An aspartate set between a leucine and a pair of isoleucines puts a negative charge in an otherwise greasy stretch of loop on the target, a DUF1801 domain-containing protein from Planctomycetota. The binder is a nanobody, numbered sequentially along its chain rather than by an antibody scheme. Every structure and binding outcome here comes from computational prediction, not measurement.

Target: MAKAVLKSAKTKASVASFVNKQSPQQKKESKALVKIMREVTGSKPAMWGESLIGFGDVHLKYASGRELDWFKIGFSPRKNNLSLYVLCESPLVDSLLNQLGPHKRGKGCLYIRSLDIIDLTVLEKIIKLASKFKKGGCV

Starting binder: QVQLQESGGGLVQAGGSLRLSCAASGNISISEGFGWYRQAPGKEREFVAAISSDDSPAYADSVKGRFTISRDNAKNTVYLQMNSLKPEDTAVYYCASRGNRYWGQGTQVTVSS

Predicted structure:
């Protein structure tokens, strides 16, 4: 079954401990993303599931009647990429993605290989946009 | 201060080829991530191709299979080989380095139908 259907819950696990266990490159990238997302949201990071770092808290209700507690924005370092939970349903997103650099997109998710080949100024704009309008991630 | 200098643009017929060069100088290291972007009149700048510090390339879907990014560390130069050019590729092409902190001045590519 696809990973996108799995739910993750907020945990009490240490974000610092998780970040310090990553490869040197992913540790550096994770620290940069934590700084940006903490500043943009005003929220402390929290672990969701085993590998998601989320900022803020939202309650989502879907047309199906399904309800979910989730983070406002967040990210997960993966083996071969970064999963960024920063896409919102805004027409401005497409223009920013065309300027960003190499990526793939899913429902509410942005996938990039590394921060060194994308426009960090554009990424910060995407993060700021998501913090204002985003009601959830890839859920 | 000397930074990034693009060259190799020009006028070419559809189906033709051009090779763009981006010479890095000063305090810019060619061994870092680099990218090519383009901007057509009246449009926002868009991503074309990137090469990471480990030489792994990435491409926009619109150019994949037609364009090839590469670099030559000995010459401090990044290249964009553009084949099977289309009128839609007409734009000013810019190179950028290190998370897009440095940009060249751009070189014009015009593809006639």
């Amino acid at each position: 079954m696809a990973k996108a259907v799995l739910k993750s819950a907020k945990t009490k696990a240490s974000v610092a401990s998780f970040v310090n266990k990553q490869s040197p490159q992913q540790k550096k990238e994770s620290k940069a993303l934590v700084k940006i997302m903490r500043e943009v949201t005003g929220s402390k990071p929290a672990m969701w599931g085993e590998s998601l770092i989320g900022f803020g808290d939202v309650h989502l209700k879907y047309a199906s009647g399904r309800e979910l507690d989730w983070f406002k924005i967040g990210f997960s370092p993966r083996k071969n990429n970064l999963s960024l939970y920063v896409l919102c349903e805004s027409p401005l997103v497409d223009s920013l993605l065309n300027q960003l650099g190499p990526h793939k997109r899913g429902k509410g998710c942005l996938y990039i290989r590394s921060l060194d080949i994308i426009d960090l100024t554009v990424l910060e704009k995407i993060i700021k946009l998501a913090s204002k309008f985003k009601k959830g991630g890839c859920v | 201060q000397v930074q990034l200098q693009e060259s190799g643009g020009g006028l070419v017929q559809a189906g033709g080829s051009l090779r763009l060069s981006c010479a890095a100088s000063g305090n810019i290291s060619i061994s870092e991530g680099f990218g090519w972007y383009r901007q057509a009149p009246g449009k926002e700048r868009e991503f074309v191709a990137a090469i990471s510090s480990d030489d792994s390339p990435a491409y926009a879907d619109s150019v994949k299979g037609r364009f090839t990014i590469s670099r030559d560390n000995a010459k401090n130069t990044v290249y964009l080989q553009m084949n099977s050019l289309k009128p839609e590729d007409t734009a000013v092409y810019y190179c950028a380095s290190r998370g897009n902190r440095y940009w060249g001045q751009g070189t014009q590519v015009t593809v006639s139908s």

At the start, the binder's framework Glu44 hydrogen-bonds to target Ser95 and Gln99, and its Phe47 pairs backbones with target Asn98 while lying against Gly101 and Pro102. In CDR2, Ala50 and Ala58 rest on target Pro102, Ser53 hydrogen-bonds to that aspartate, Asp116, and Ser56 makes a backbone hydrogen bond with target Arg113. In CDR3, Asn100 hydrogen-bonds to target Asp119.

Under tryptophan in place of Pro57 in CDR2, predicted affinity falls sharply. The proline only grazes target Arg113, yet the variant cannot be placed reliably. Proline's rigid ring may matter more for the loop's shape than for contact.

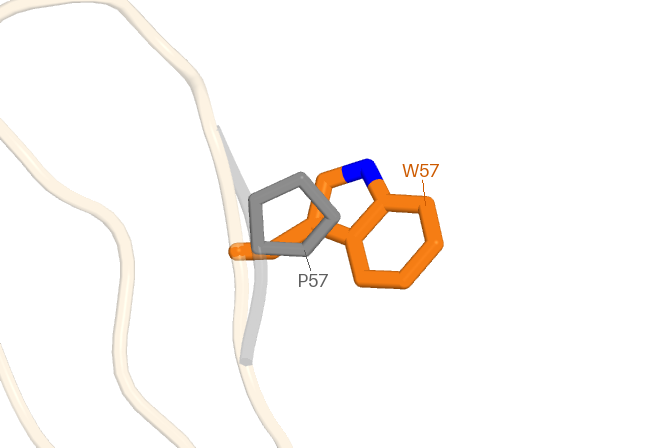
Tryptophan in place of binder Pro57, with the old side chain gray, the new one orange, and no target residue (blue in these close-ups) near enough to draw. In every panel, a dashed line is a polar contact in that particular model; the discussion ignores those that don't recur across predictions.

With alanine in place of Gly33 in CDR1, the complex is likely tighter than with the running best. Glycine merely brushes target Asp116, whereas the added methyl sits against Asp116 and Ile117, probably filling a small gap. Binder Asp54 also gains a salt bridge to target Arg113. The edit is kept.

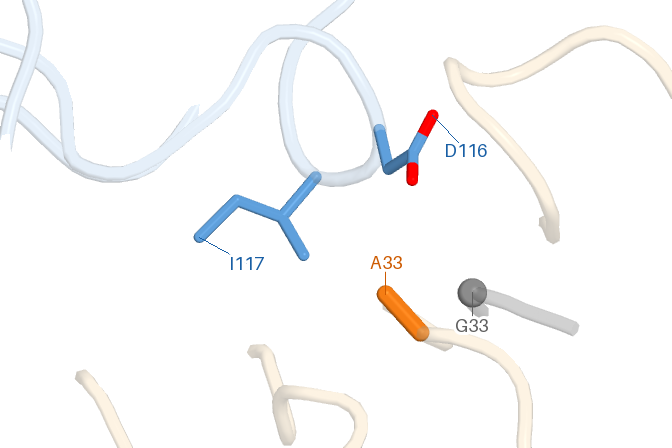
Alanine in place of binder Gly33, with target Asp116 and Ile117.

The variant with glycine in place of Ala33 and threonine in place of Gly99 in CDR3 is predicted to perform worse than the running best. The methyl's packing disappears, as does Gly99's backbone hydrogen bond with target Asp116. Binder Ser53 and Arg98 pick up contacts with Asp116, but the salt bridge and Glu44's packing on target Gln99 are lost. Either edit could be responsible.

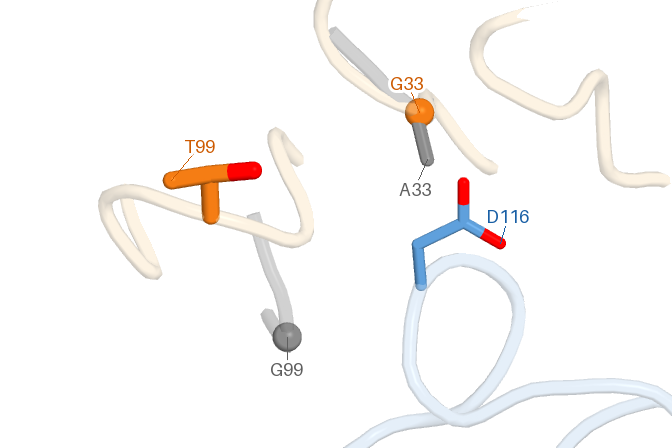
Threonine at binder position 99 and glycine at 33, with target Asp116.

With valine in place of Ala33, glycine in place of Asp54 and tyrosine in place of Gly99, modelled binding trails far behind the running best. No dependable arrangement emerges. The edits remove the salt-bridging carboxylate and add bulk at two positions against target Asp116, so several causes are plausible.

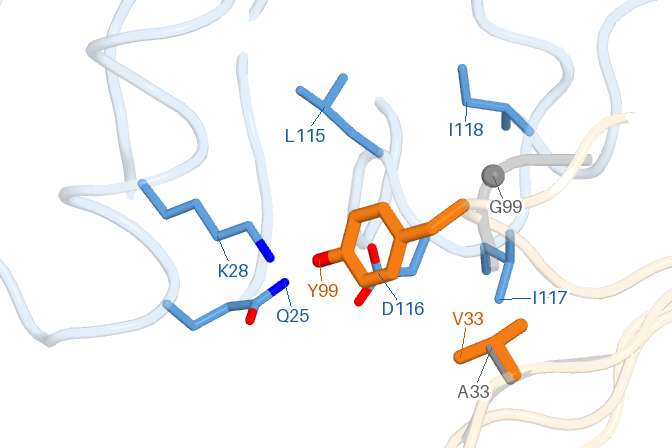
Tyrosine at binder position 99 and valine at 33, with target Lys28, Asp116 and Ile117.

Carrying tryptophan in place of Ala50, glutamine in place of Arg98 and tyrosine in place of Gly99, the binder is severely impaired in predicted binding. It finds no clear seat. Arg98 only skims target Asp116, so crowding at Ala50's contact with target Pro102, or at Gly99's backbone bond, seems likelier.

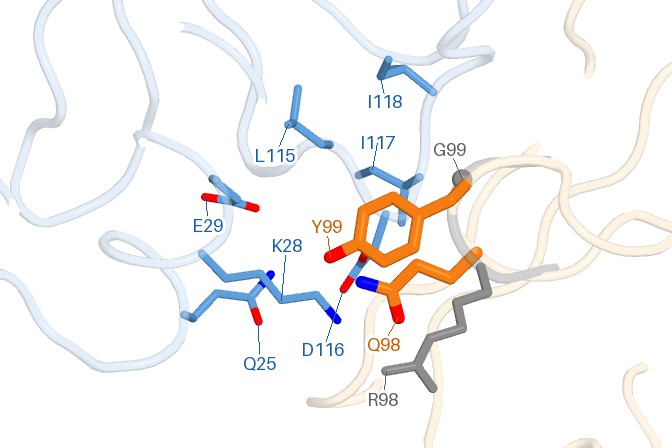
Tyrosine at binder position 99 and glutamine at 98, with target Lys28, Asp116 and Ile118.

Serine in place of Ile30, glycine in place of Asp55 and tyrosine in place of Ala58 together seem to hurt predicted binding badly. Of the old residues, only Ala58 holds a steady contact, on target Pro102. With the variant's position uncertain, no single edit can be blamed.

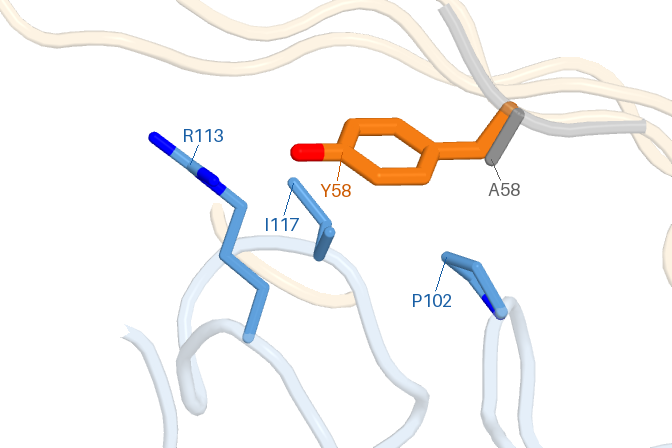
Tyrosine in place of binder Ala58, with target Pro102, Arg113 and Ile117.

Under alanine in place of Gly99 and glutamate in place of Asn100, computed affinity drops steeply. Asn100 lies against target Ile118 and Asp119, and the variant has no settled pose. Glutamate may be repelled by Asp119, and even a methyl at 99 may disturb the close backbone approach.

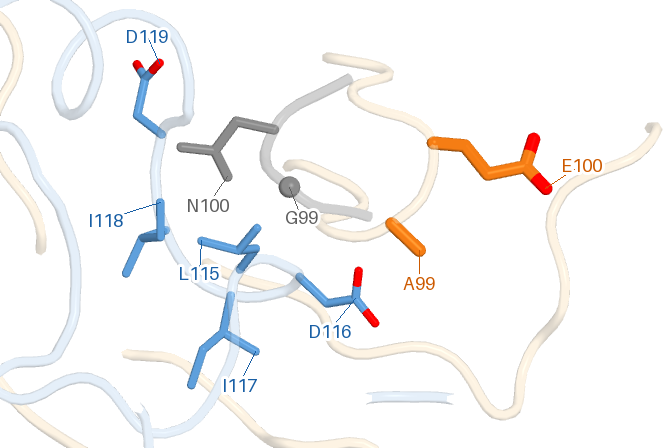
Glutamate at binder position 100 and alanine at 99, with target Asp116, Ile118 and Asp119.

With glutamine in place of Ile51 in CDR2 and isoleucine in place of Asn100, the complex is likely looser than with the running best. Position 51 still grazes target Ile117, and position 100 still meets Ile118 and Asp119. These unchanged contacts do not explain the loss.

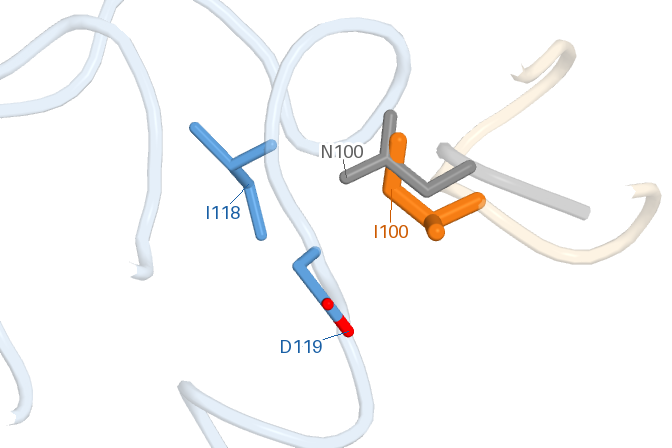
Isoleucine in place of binder Asn100, with target Ile118 and Asp119.

The variant with arginine in place of Phe34 in CDR1 is expected to perform worse than the running best. Neither side chain touches the target consistently, so any effect is presumably indirect, through the binder's own structure.

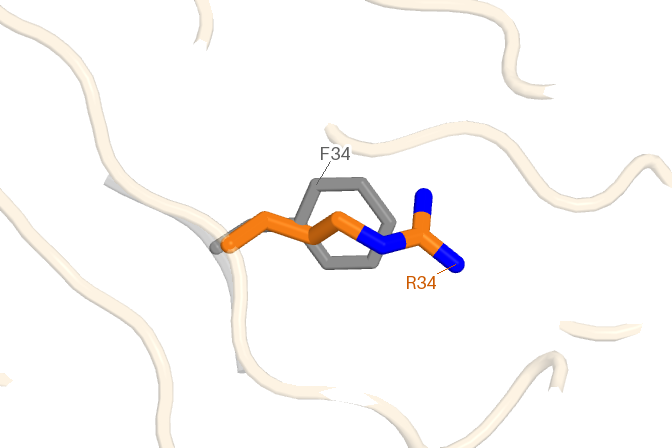
Arginine in place of binder Phe34, with no target residue near enough to draw.

With tryptophan in place of Ala58, predicted binding falls well short of the running best. Alanine's contact with target Pro102 gives way to an unresolved complex. The double ring may fit poorly here, at least with the surrounding binder as it stands.

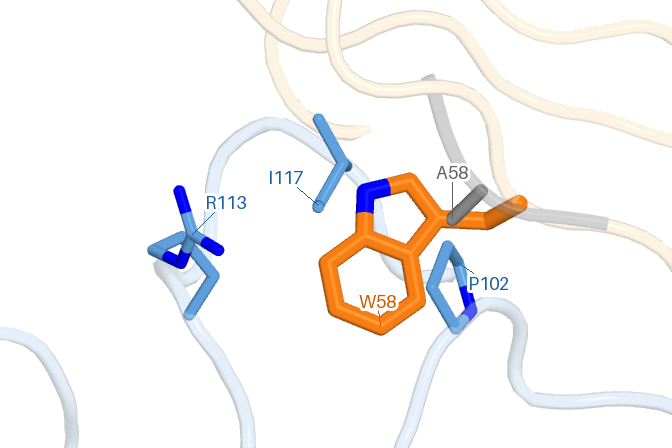
Tryptophan in place of binder Ala58, with target Pro102, Arg113 and Ile117.

Carrying glycine in place of Ala58, glutamate in place of Arg98 and methionine in place of Gly99, the binder is heavily impaired in modelled binding. No trustworthy pose appears. The edits strip a methyl from against target Pro102, put a negative charge near target Asp116 and add a side chain at the backbone bond. Any could contribute.

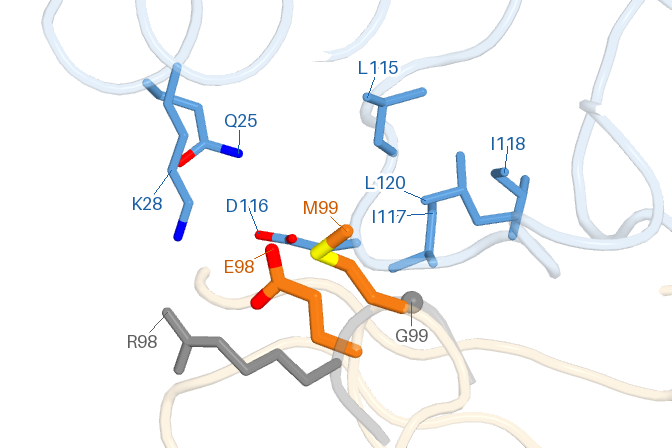
Methionine at binder position 99 and glutamate at 98, with target Lys28, Asp116 and Leu120.

Threonine in place of Glu32, asparagine in place of Arg98 and glycine in place of Asn100 together seem to help predicted binding. Position 32 stays clear of the target, 98 still skims Asp116, and 100 now only brushes Ile118. Binder Gly99, however, gains a second backbone hydrogen bond, to target Leu120. A trimmer CDR3 may settle closer, though no edit is isolated. All three carry forward.

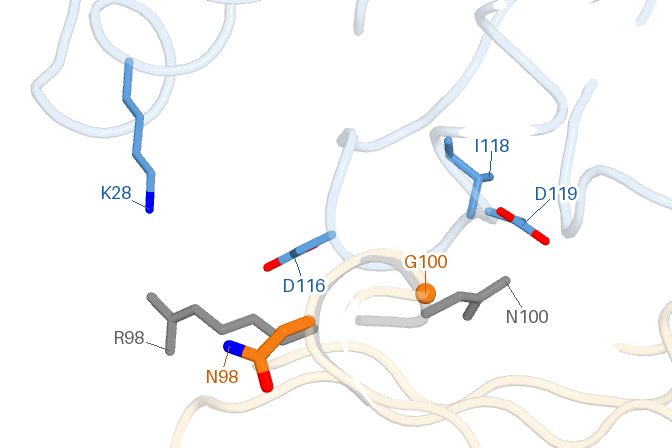
Glycine at binder position 100 and asparagine at 98, with target Asp116, Ile118 and Asp119.

Under tryptophan in place of Ala33, aspartate in place of Gly99 and leucine in place of Gly100, expected affinity goes down sharply. The binder no longer docks convincingly. Three small residues facing the target's loop grow at once, and the new carboxylate would sit near target Asp116, suggesting crowding, repulsion or both.

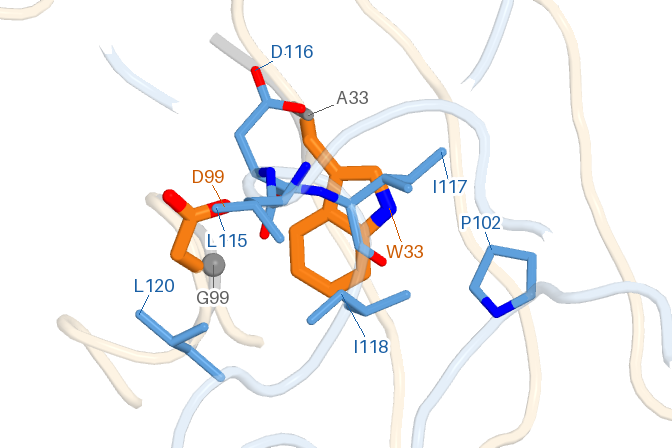
Tryptophan at binder position 33 and aspartate at 99, with target Asp116, Ile117 and Leu120.

With glycine in place of Asp55 in CDR2, the complex is likely tighter than with the running best. Neither residue makes a lasting target contact, so the contacts offer no explanation. Glycine may ease the CDR2 turn. The edit is kept.

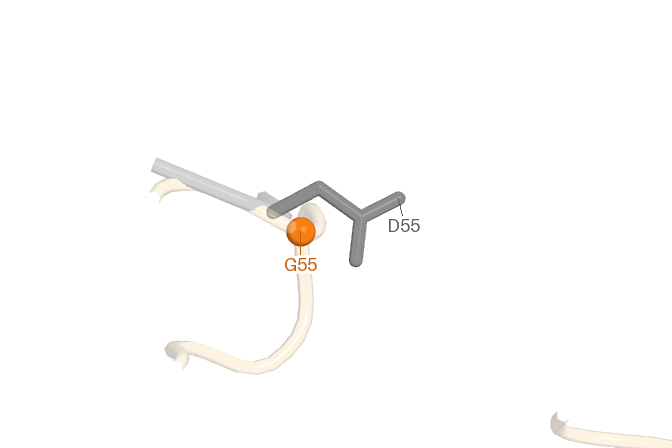
Glycine in place of binder Asp55, with no target residue near enough to draw.

The variant with proline in place of Ala33 and valine in place of Asn98 is predicted to perform far worse than the running best. Both old residues face target Asp116, Ala33 the more closely, and the variant has no reliable placement. Proline may distort CDR1, but valine's share is unknown.

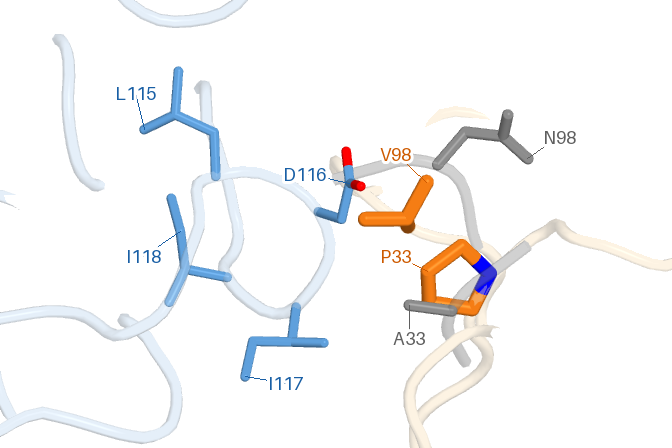
Proline at binder position 33 and valine at 98, with target Asp116, Ile117 and Ile118.

With threonine in place of Ala33, computed binding lags far behind the running best. Alanine's fit against target Asp116 is replaced by no definite pose. This lone edit suggests room for a methyl but not a branched side chain, consistent with the earlier valine, tryptophan and proline variants.

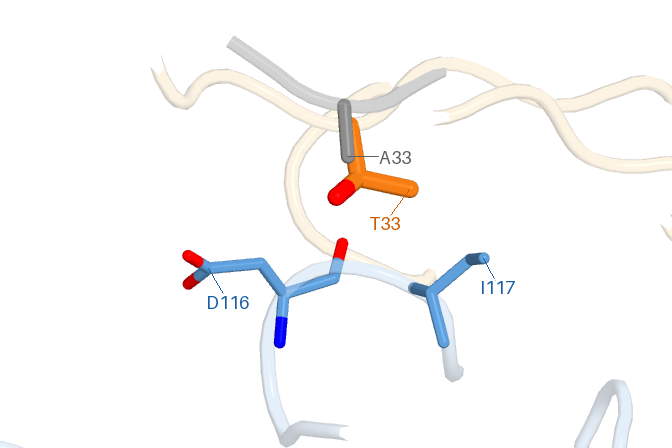
Threonine in place of binder Ala33, with target Asp116 and Ile117.

Carrying arginine in place of Phe34 and tyrosine in place of Ala58, the binder is improved in predicted binding. Arg34 stays off the target. Tyr58 keeps the contact with target Pro102, extends it to Ile117 and hydrogen-bonds to Arg113, a natural match for a ring tipped with a hydroxyl. Binder Ser31 gains a hydrogen bond to target Asp116, and Ser52 meets Ile117. In exchange, Ala33 loses its packing on Asp116, Ala50 its packing on Ile117, and Glu44 its bond to Ser95. Both edits appeared in losing variants earlier, so the gain may depend on their pairing or on the intervening edits. Both are kept.

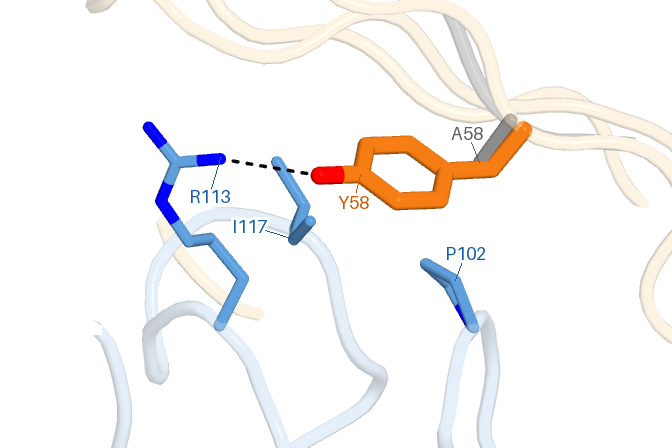
Tyrosine in place of binder Ala58, with target Pro102, Arg113 and Ile117.

Histidine in place of Ser56, asparagine in place of Tyr58 and tyrosine in place of Gly99 together seem to hurt modelled binding greatly. No credible pose results. Ser56 only grazes target Arg113, so losing the Tyr58 ring or disrupting Gly99's two backbone bonds is the likelier cause.

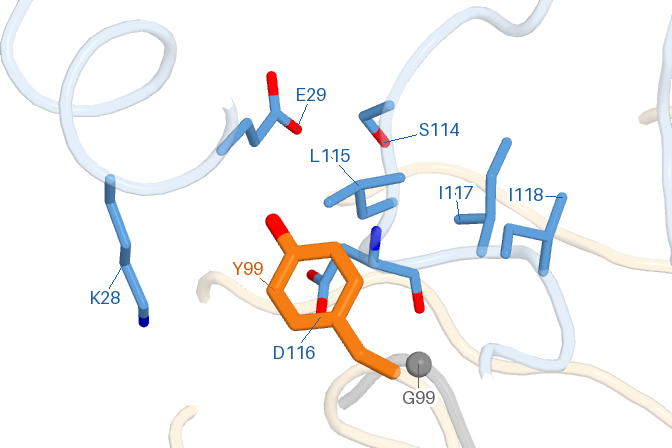
Tyrosine in place of binder Gly99, with target Lys28, Asp116 and Ile118.

The best design overall carries Thr32, Ala33, Arg34, Gly55, Tyr58, Asn98 and Gly100. It is predicted to bind far better than the start, with a confidently modelled interface.

Final binder: QVQLQESGGGLVQAGGSLRLSCAASGNISISTARGWYRQAPGKEREFVAAISSDGSPYYADSVKGRFTISRDNAKNTVYLQMNSLKPEDTAVYYCASNGGRYWGQGTQVTVSS

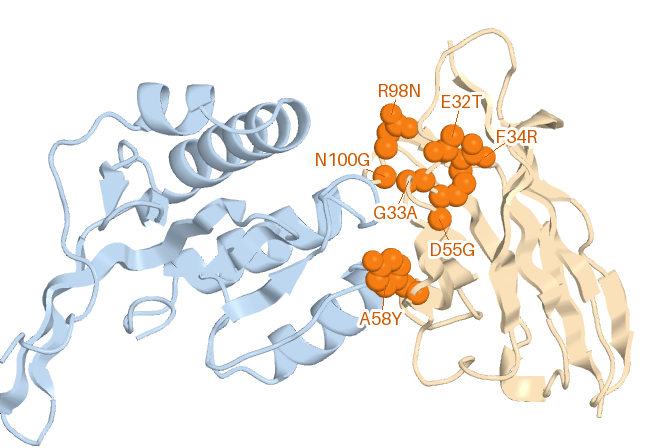
The final complex, with the target pale blue, the binder pale orange and side chains that differ from the start as orange spheres.

The predictions favor a binder that meets this target's backbone closely. Binder Gly99 bonds to the main chain of target Asp116 and Leu120, Phe47 to that of Asn98, and Tyr37 to that of Leu100 and Asp119. The target's nonpolar surface at Pro102 and Ile117 suits aromatic Phe47 and Tyr58 alongside small Ala50 and Ser52. Target Arg113 takes a carboxylate from Asp54 and a hydrogen bond from Tyr58, while target Asp116 accepts one from Ser31. Framework Glu44 and Trp103 add packing on target Gln99 and Asp119.

The predictions also favor alanine at binder position 33, proline at 57, and glycine at 55, 99 and 100, though the last came in with other edits. They disfavor anything larger than alanine at 33, tryptophan at 57 or 58, and probably new negative charge facing target Asp116 or Asp119. Every variant with a side chain at 99 is predicted to bind less well, although each carries other edits too.